# Substitutions in a minibinder against a DUF4258 domain-containing protein

The target is a DUF4258 domain-containing protein.

Target sequence: MSGVIAAVTVRAAQRAKDLGAEKDLEALRQELEQAPRLGVRLGPPRHDGTEVRKTRIEPRDGVPGLAVAYAHTPSPPPPTVAIVAVTPD

Starting binder: DNVPDFLFVEFPDGDVILISDDEILEKAKEYKKKGLLSKKEIKFVEKFLKEDKYLSDYSLKEKKIFLKALKKIFPNEFGKLSSKQQKEFLNQ

Backbone model:
């Protein structure tokens, strides 16, 4: 059964490219398909049930640590994740 | 593979604003047609929607213009911001 559909916004994808973090962001995208509540929730859910959440990609050689914000919309099926922001931290 | 963008603002107190670029476009078109946005406001909103940049990538002057427009088109999200939150928006 297909689970969560996770995608990356244009701005977030471009930022990851600029930071050399495209592979790291793709790995996170896949991880969020398995665990969409991985990040901590920012504030209460929106009226439509969408959760704004934040997680981190750990630093590694040549790539800074990244704060990553995403919107998880659990209903209606299929559940979705949109990665909306990638910021060096 | 990529999806349309959002305006995302996170405040230190945990408040978050998330508005899709599609919503911004629709509201800006509506308010532009009604003559409710200045020329500078229209120009910057169109620039924001065209460019693949975050709020933090723009100058203070540009962010002031954007905030003024956002208060008009999204009064519930931006019209209720405290003076502190407005400063935090500008300091993004």
């Amino acid at each position: 059964m297909s689970g969560v559909i996770a995608a990356v916004t244009v701005r977030a994808a471009q930022r990851a490219k600029d930071l050399g973090a495209e592979k790291d962001l793709e790995a996170l995208r896949q991880e969020l398909e398995q665990a969409p509540r991985l990040g901590v929730r920012l504030g209460p859910p929106r009226h439509d049930g969408t959760e704004v959440r934040k997680t981190r990609i750990e630093p590694r050689d040549g790539v800074p640590g990244l704060a990553v914000a995403y919107a998880h919309t659990p209903s209606p099926p299929p559940p979705t994740v949109a990665i909306v922001a990638v910021t060096p931290d | 593979d990529n999806v349309p963008d959002f305006l995302f603002v996170e405040f230190p107190d945990g408040d978050v604003i998330l508005i899709s670029d599609d919503e911004i476009l629709e509201k800006a078109k509506e308010y532009k047609k009604k003559g409710l946005l200045s020329k500078k406001e229209i120009k910057f909103v169109e620039k924001f929607l065209k460019e693949d940049k975050y709020l933090s990538d723009y100058s203070l002057k540009e962010k002031k213009i954007f905030l003024k427009a956002l208060k008009k088109i999204f009064p519930n999200e931006f019209g209720k911001l405290s003076s502190k939150q407005q400063k935090e928006f500008l300091n993004q």

All structures and binding effects described here are inferred by computation, and none has been measured.

## E10T

The binder's E10, on its first strand, lies against target K54 and forms a salt bridge with it. How does predicted binding shift, if at all, with E10T?

It shifts sharply downward, and the starting design remains the running best. The mutant cannot be placed reliably on the target, so its contacts are unknown. Threonine is short and uncharged, and probably cannot replace the pairing with lysine.

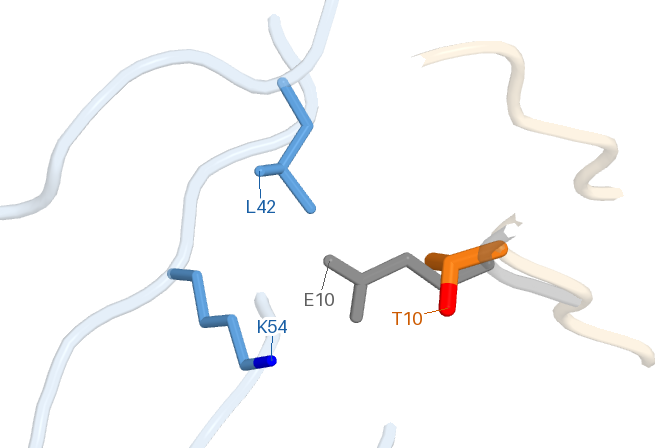
E10T overlaid on the earlier design's pose, with the old side chain in gray, the new one in orange, and target L42 and K54 in blue. Each close-up shows one of several predicted models, with close polar atoms joined by dashes; the text goes by what most predictions agree on, which may be fewer bonds.

## D5L

Binder D5 sits in a loop, where it hydrogen-bonds to target T9 and to the backbone of V10 and R11, resting against both of the latter. What is the binding verdict on D5L?

Unfavorable: predicted binding is far weaker, and the substitution is dropped. No dependable bound arrangement emerges. Leucine's side chain cannot form hydrogen bonds, which may leave this loop without its anchor.

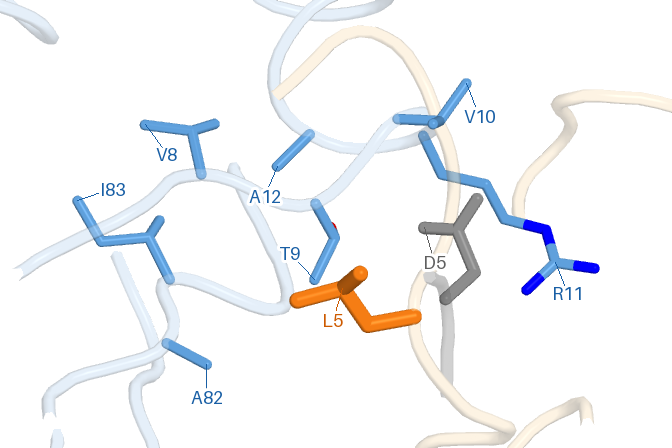
D5L overlaid on the earlier design's pose, with target V8, T9, V10, R11, A12, A82 and I83.

## D5N

The same binder aspartate, bonded to target T9 and the backbone of V10 and R11, now becomes its amide. Would you expect D5N to destabilise the complex?

No, the complex is predicted to be greatly stabilised, and this mutant becomes the running best. N5 keeps the bonds to the target backbone and the packing on R11, but gives up the T9 bond and the packing on V10. Elsewhere, binder F8 gains contact with target V52, binder F48 loses its hold on target R11, and binder D57 loses its salt bridge to target R15.

These changes, mostly losses, do not explain the gain. Possibly a neutral amide costs less to withdraw from water than a carboxylate, while still bonding to the backbone.

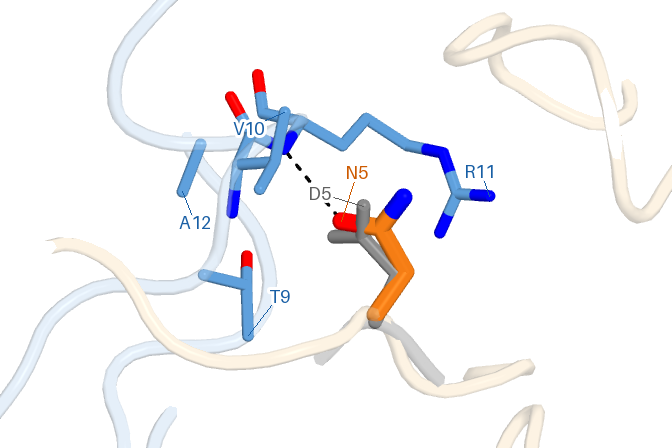
D5N with target T9, V10, R11 and A12.

## E10Q

Binder E10 still forms its salt bridge with target K54, and glutamine offers a similar shape without the charge. Which is predicted to bind more tightly, the E10Q mutant or the running best?

The running best, by a wide margin, so E10 stays. Q10 only grazes target L42 and K54. Together with the threonine result, this suggests that the position needs negative charge, and that length alone is not enough.

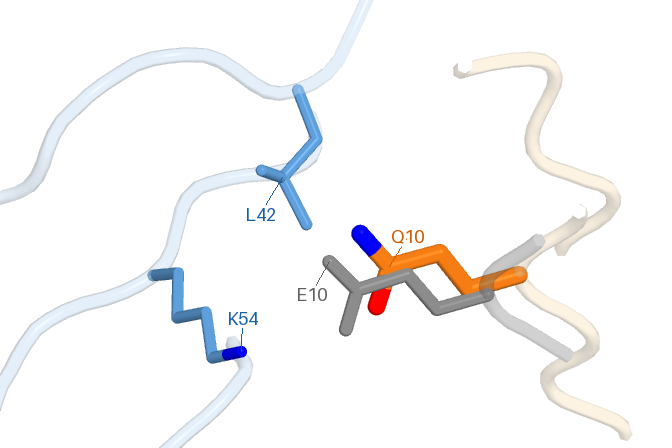
E10Q with target L42 and K54.

## L18Y

On the binder's second strand, L18 nestles against target V52 and V84. If L18Y is introduced, is binding predicted to drop?

Yes, steeply, and leucine is kept. Y18 touches target R46, V52 and A71, and its backbone bonds to R46, but it does not meet V84. Binder N5 and F48 gain packing on target V10 and R11 respectively, while binder E10 stops packing against target K54. The larger ring may fit the valine patch poorly and shift its neighbours.

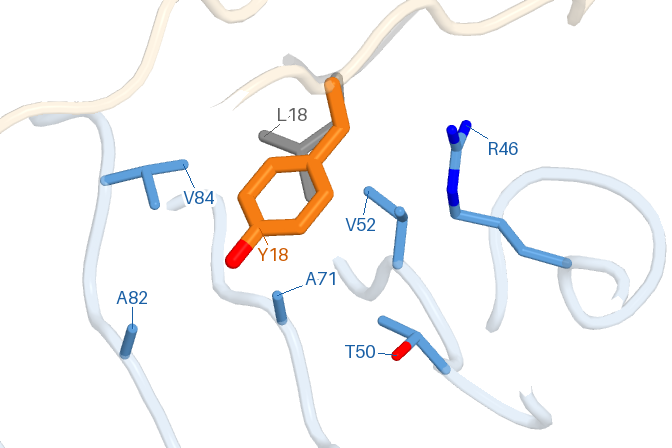
L18Y with target R46, T50, V52, A71, A82 and V84.

## F8Y

Binder F8, on the first strand, covers target V52, A69, V84 and A85. Which way, if either, does F8Y move predicted binding?

It moves downward, so F8 stays. Y8 retains the other contacts but loses target V52. The added hydroxyl is probably ill suited to a surface of valines and alanines, whose side chains offer it no hydrogen-bond partner.

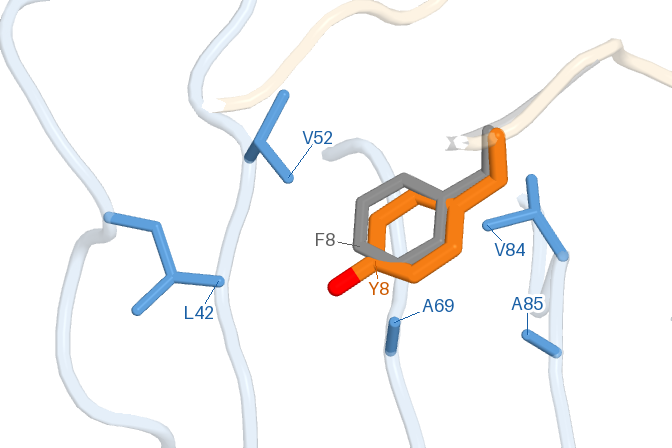
F8Y with target L42, V52, A69, V84 and A85.

## F6Y

On the same strand, binder F6 leans on target T9 and V84, and its backbone bonds to target R11. What is the verdict on F6Y?

Indifferent: predicted binding shows no real change, and the running best keeps F6. Y6 makes the same contacts. Unlike position 8, this site seems to accommodate a hydroxyl, perhaps by leaving it exposed to water.

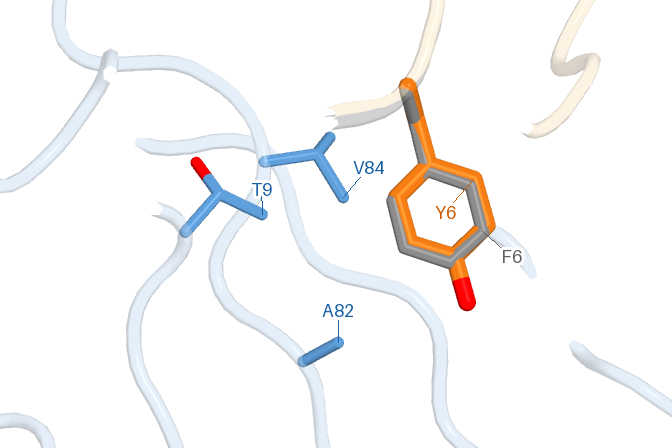
F6Y with target T9, A82 and V84.

## Y54L

Binder Y54, in a loop, lies against target R11 and R15 and hydrogen-bonds to the backbone of target V86. Is Y54L likely to destabilise the complex?

Yes, the modelled complex is much less stable, and the mutant is set aside. L54 still touches both arginines but loses the V86 bond. New contacts from binder E10 to target L42 and from binder F48 to target R11 do not compensate. The likely problem is that leucine removes a polar interaction and supplies none in return.

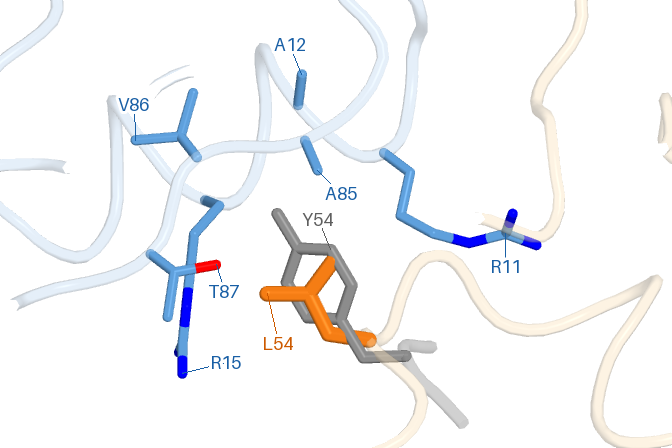
Y54L with target R11, A12, R15, A85, V86 and T87.

## I24L

I24, in the binder's first helix, has no lasting contact with the target. Compare the I24L mutant with the running best: which should bind more tightly?

Neither; they look equivalent in the prediction, and I24 is retained. L24 also makes no persistent contact. Exchanging similar hydrophobic residues away from the interface probably leaves the binding surface as it is.

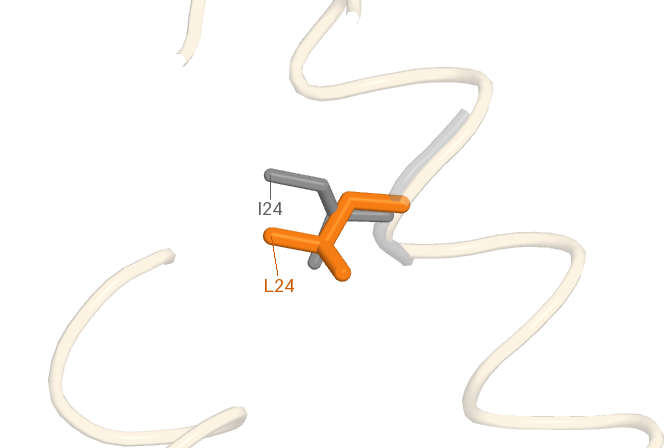
I24L, with no target residue close enough to be drawn.

## V16F

Binder V16, on the second strand, sits against target L42 and V52. Assume V16F is introduced: does predicted binding fall?

Yes, it is predicted to fall a long way, so valine stays. F16 touches the same target residues, and the contacts alone do not account for the loss. The ring may be too bulky for a space that suits valine.

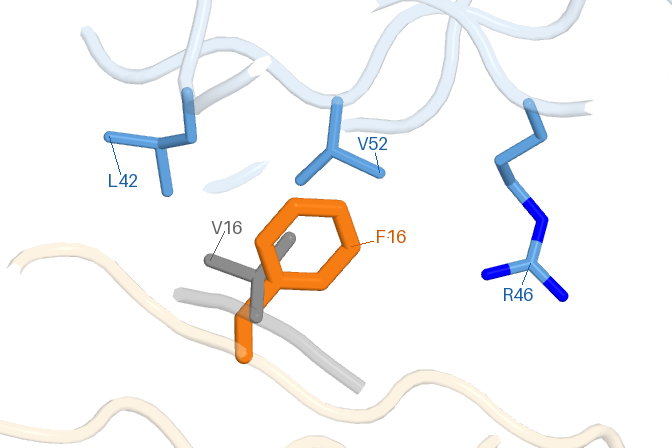
V16F with target L42, R46 and V52.

## Y54D

The running best still has Y54, resting on target R11 and R15 and bonded to the backbone of target V86. How does binding shift, if at all, with Y54D?

It is predicted to shift upward, and this mutant, carrying D5N+Y54D, becomes the running best. D54 stays against R11 and forms a salt bridge with R15. Like leucine, aspartate gives up the V86 bond, but it brings a negative charge to a positively charged patch, which plausibly more than repays the loss.

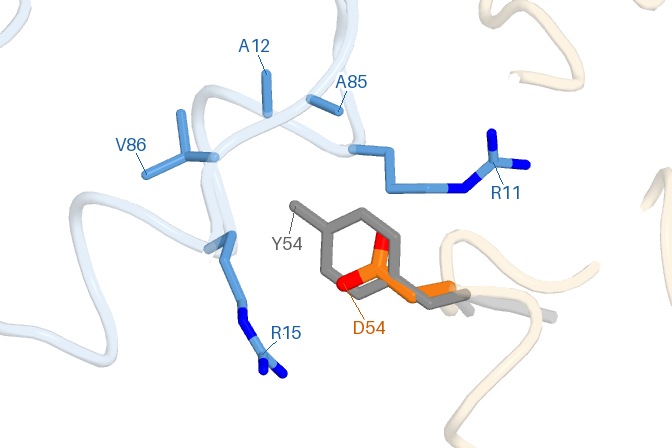
Y54D with target R11, A12, R15, A85 and V86.

## E10Q again

In the running best, binder E10 continues to pack and pair its charge with target K54. What is the binding verdict on E10Q in this background?

Unfavorable: binding is predicted to weaken, and E10 stays. This time Q10 hydrogen-bonds to K54, and the penalty is smaller than before. A neutral hydrogen bond appears to be only a partial replacement for the salt bridge.

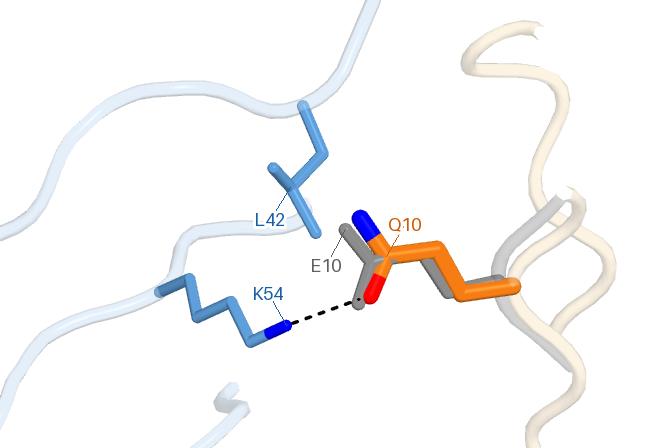
E10Q with target L42 and K54.

## N5Y

Binder N5 bonds to the backbone of target V10 and R11 and rests against R11. Would you expect N5Y to make the complex less stable?

Yes, the predicted destabilisation is large, and N5 is kept. As with leucine here, the mutant has no trustworthy placement on the target. Both results suggest that this loop position needs a compact polar group able to approach the target backbone closely.

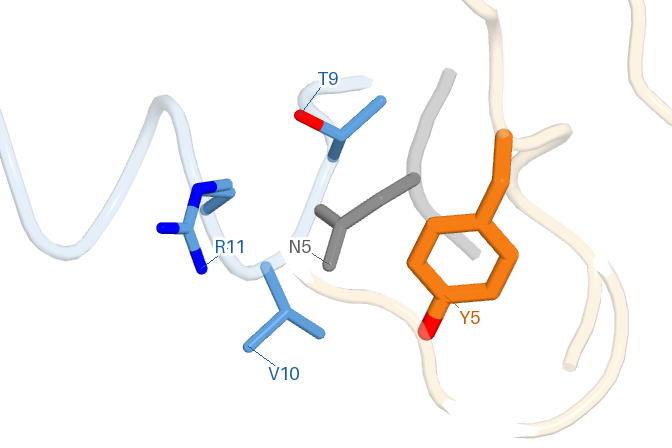
N5Y with target T9, V10 and R11.

## K53E

Binder K53, in a loop, hydrogen-bonds to target R11 through its own backbone. K53E reverses its charge, so which binds more tightly, the mutant or the running best?

Neither; their computed binding is about equal, and K53 remains. E53 makes the same backbone bond and forms no salt bridge with R11. Charge probably matters little because neither side chain engages the arginine.

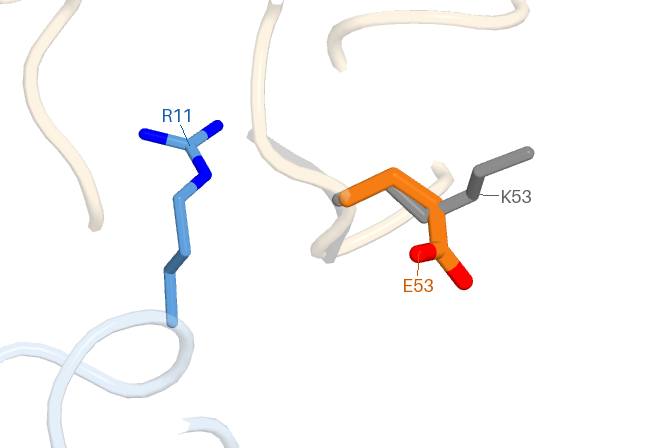
K53E with target R11.

## K53Y

Now suppose that binder K53, with its backbone bond to target R11, becomes tyrosine. Is binding predicted to drop with K53Y?

Yes, it is predicted to drop, and the running best is unchanged. Y53 preserves the backbone bond, and binder F48 gains contact with target R11, so the contacts offer no clear cause. Since glutamate is tolerated, the ring may be disturbing a loop that prefers flexible polar residues.

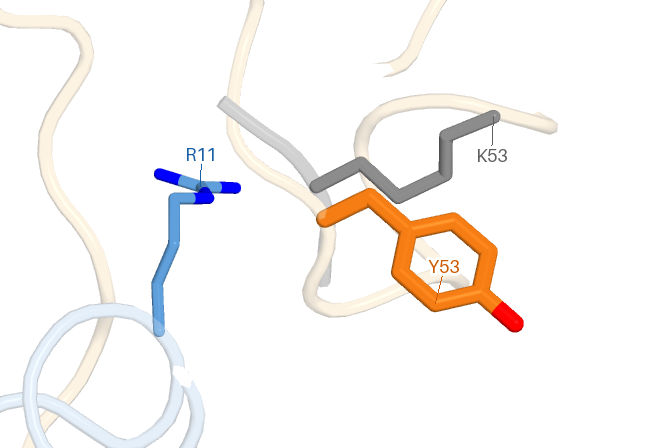
K53Y with target R11.

## L7V

L7 lies between F6 and F8 on the binder's first strand but makes no consistent target contact. Does L7V shift predicted binding, and in which direction?

It shifts downward, so L7 stays. Binder V7 only brushes target R11, against which binder F48 now packs. Meanwhile, binder V3 loses its backbone pairing with target V8 and V10, and binder F6 loses contact with target T9. The shorter, beta-branched valine may alter how the strand sits and so loosen the binder's N-terminal segment.

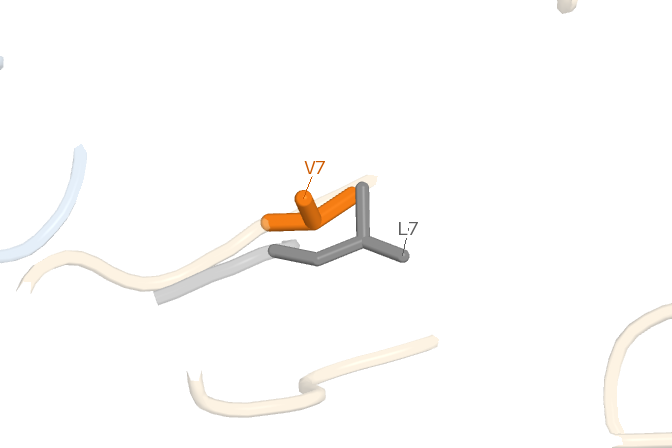
L7V, with no target residue near enough to be drawn.

## F8W

Binder F8 spans the hydrophobic patch of target V52, A69, V84 and A85. What is the verdict on enlarging its ring with F8W?

Strongly unfavorable: modelled binding is far weaker, and phenylalanine is retained. W8 reaches target L42 and keeps V52, A69 and V84, but loses A85. Tryptophan and tyrosine both add bulk and a polar group, so the patch seems better matched to a plain phenyl ring.

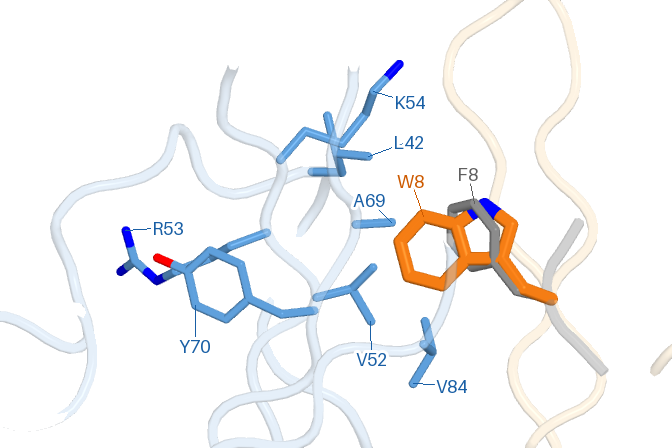
F8W with target L42, V52, R53, K54, A69, Y70 and V84.

## D57I

In the running best, the binder loop residue D57 makes only glancing contact with target R15. Would you expect D57I to destabilise the complex?

Yes, the complex is predicted to lose stability, and D57 stays. I57 has no sustained target contact. Binder D54 loses both its packing on target R11 and its salt bridge with R15, and binder F6 leaves target T9, although binder F48 gains contact with R11. D57 may help hold the loop so that D54 faces the arginines.

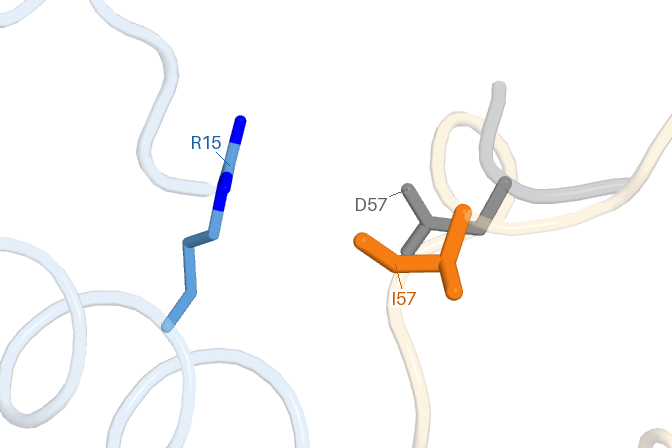
D57I with target R15.

## The final design and what the target wants

The best design overall is D5N+Y54D. It is predicted to bind far better than the starting design, and its interface is modelled with confidence.

Final binder: DNVPNFLFVEFPDGDVILISDDEILEKAKEYKKKGLLSKKEIKFVEKFLKEDKDLSDYSLKEKKIFLKALKKIFPNEFGKLSSKQQKEFLNQ

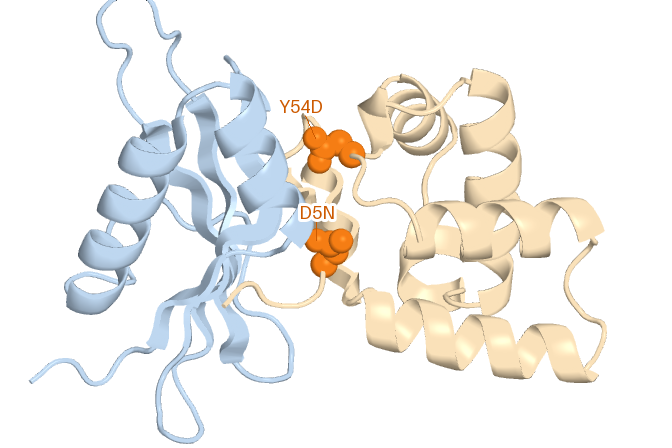
The whole final complex, with the target in pale blue, the binder in pale orange, and the side chains changed by D5N+Y54D as orange spheres.

The predictions favor closely fitted hydrophobic side chains over target L42, V52, A69, V84 and A85: phenylalanine at binder position 8, valine at 16 and leucine at 18. Position 6, against target T9 and V84, accepts phenylalanine or tyrosine.

Around that patch, they favor specific polar partners. Binder V3 pairs with the target backbone, and asparagine is the best residue tried at position 5 for bonding to the backbone of target V10 and R11. Glutamate at binder position 10 and aspartate at 54 complement target K54 and R15 respectively.

The predictions argue against larger aromatic residues at binder positions 8, 16 and 18, leucine or tyrosine at 5, neutral residues at 10, leucine at 54 and tyrosine at 53. They also favor keeping binder L7 and D57, which have little direct contact with the target but appear to position the residues that carry the interface.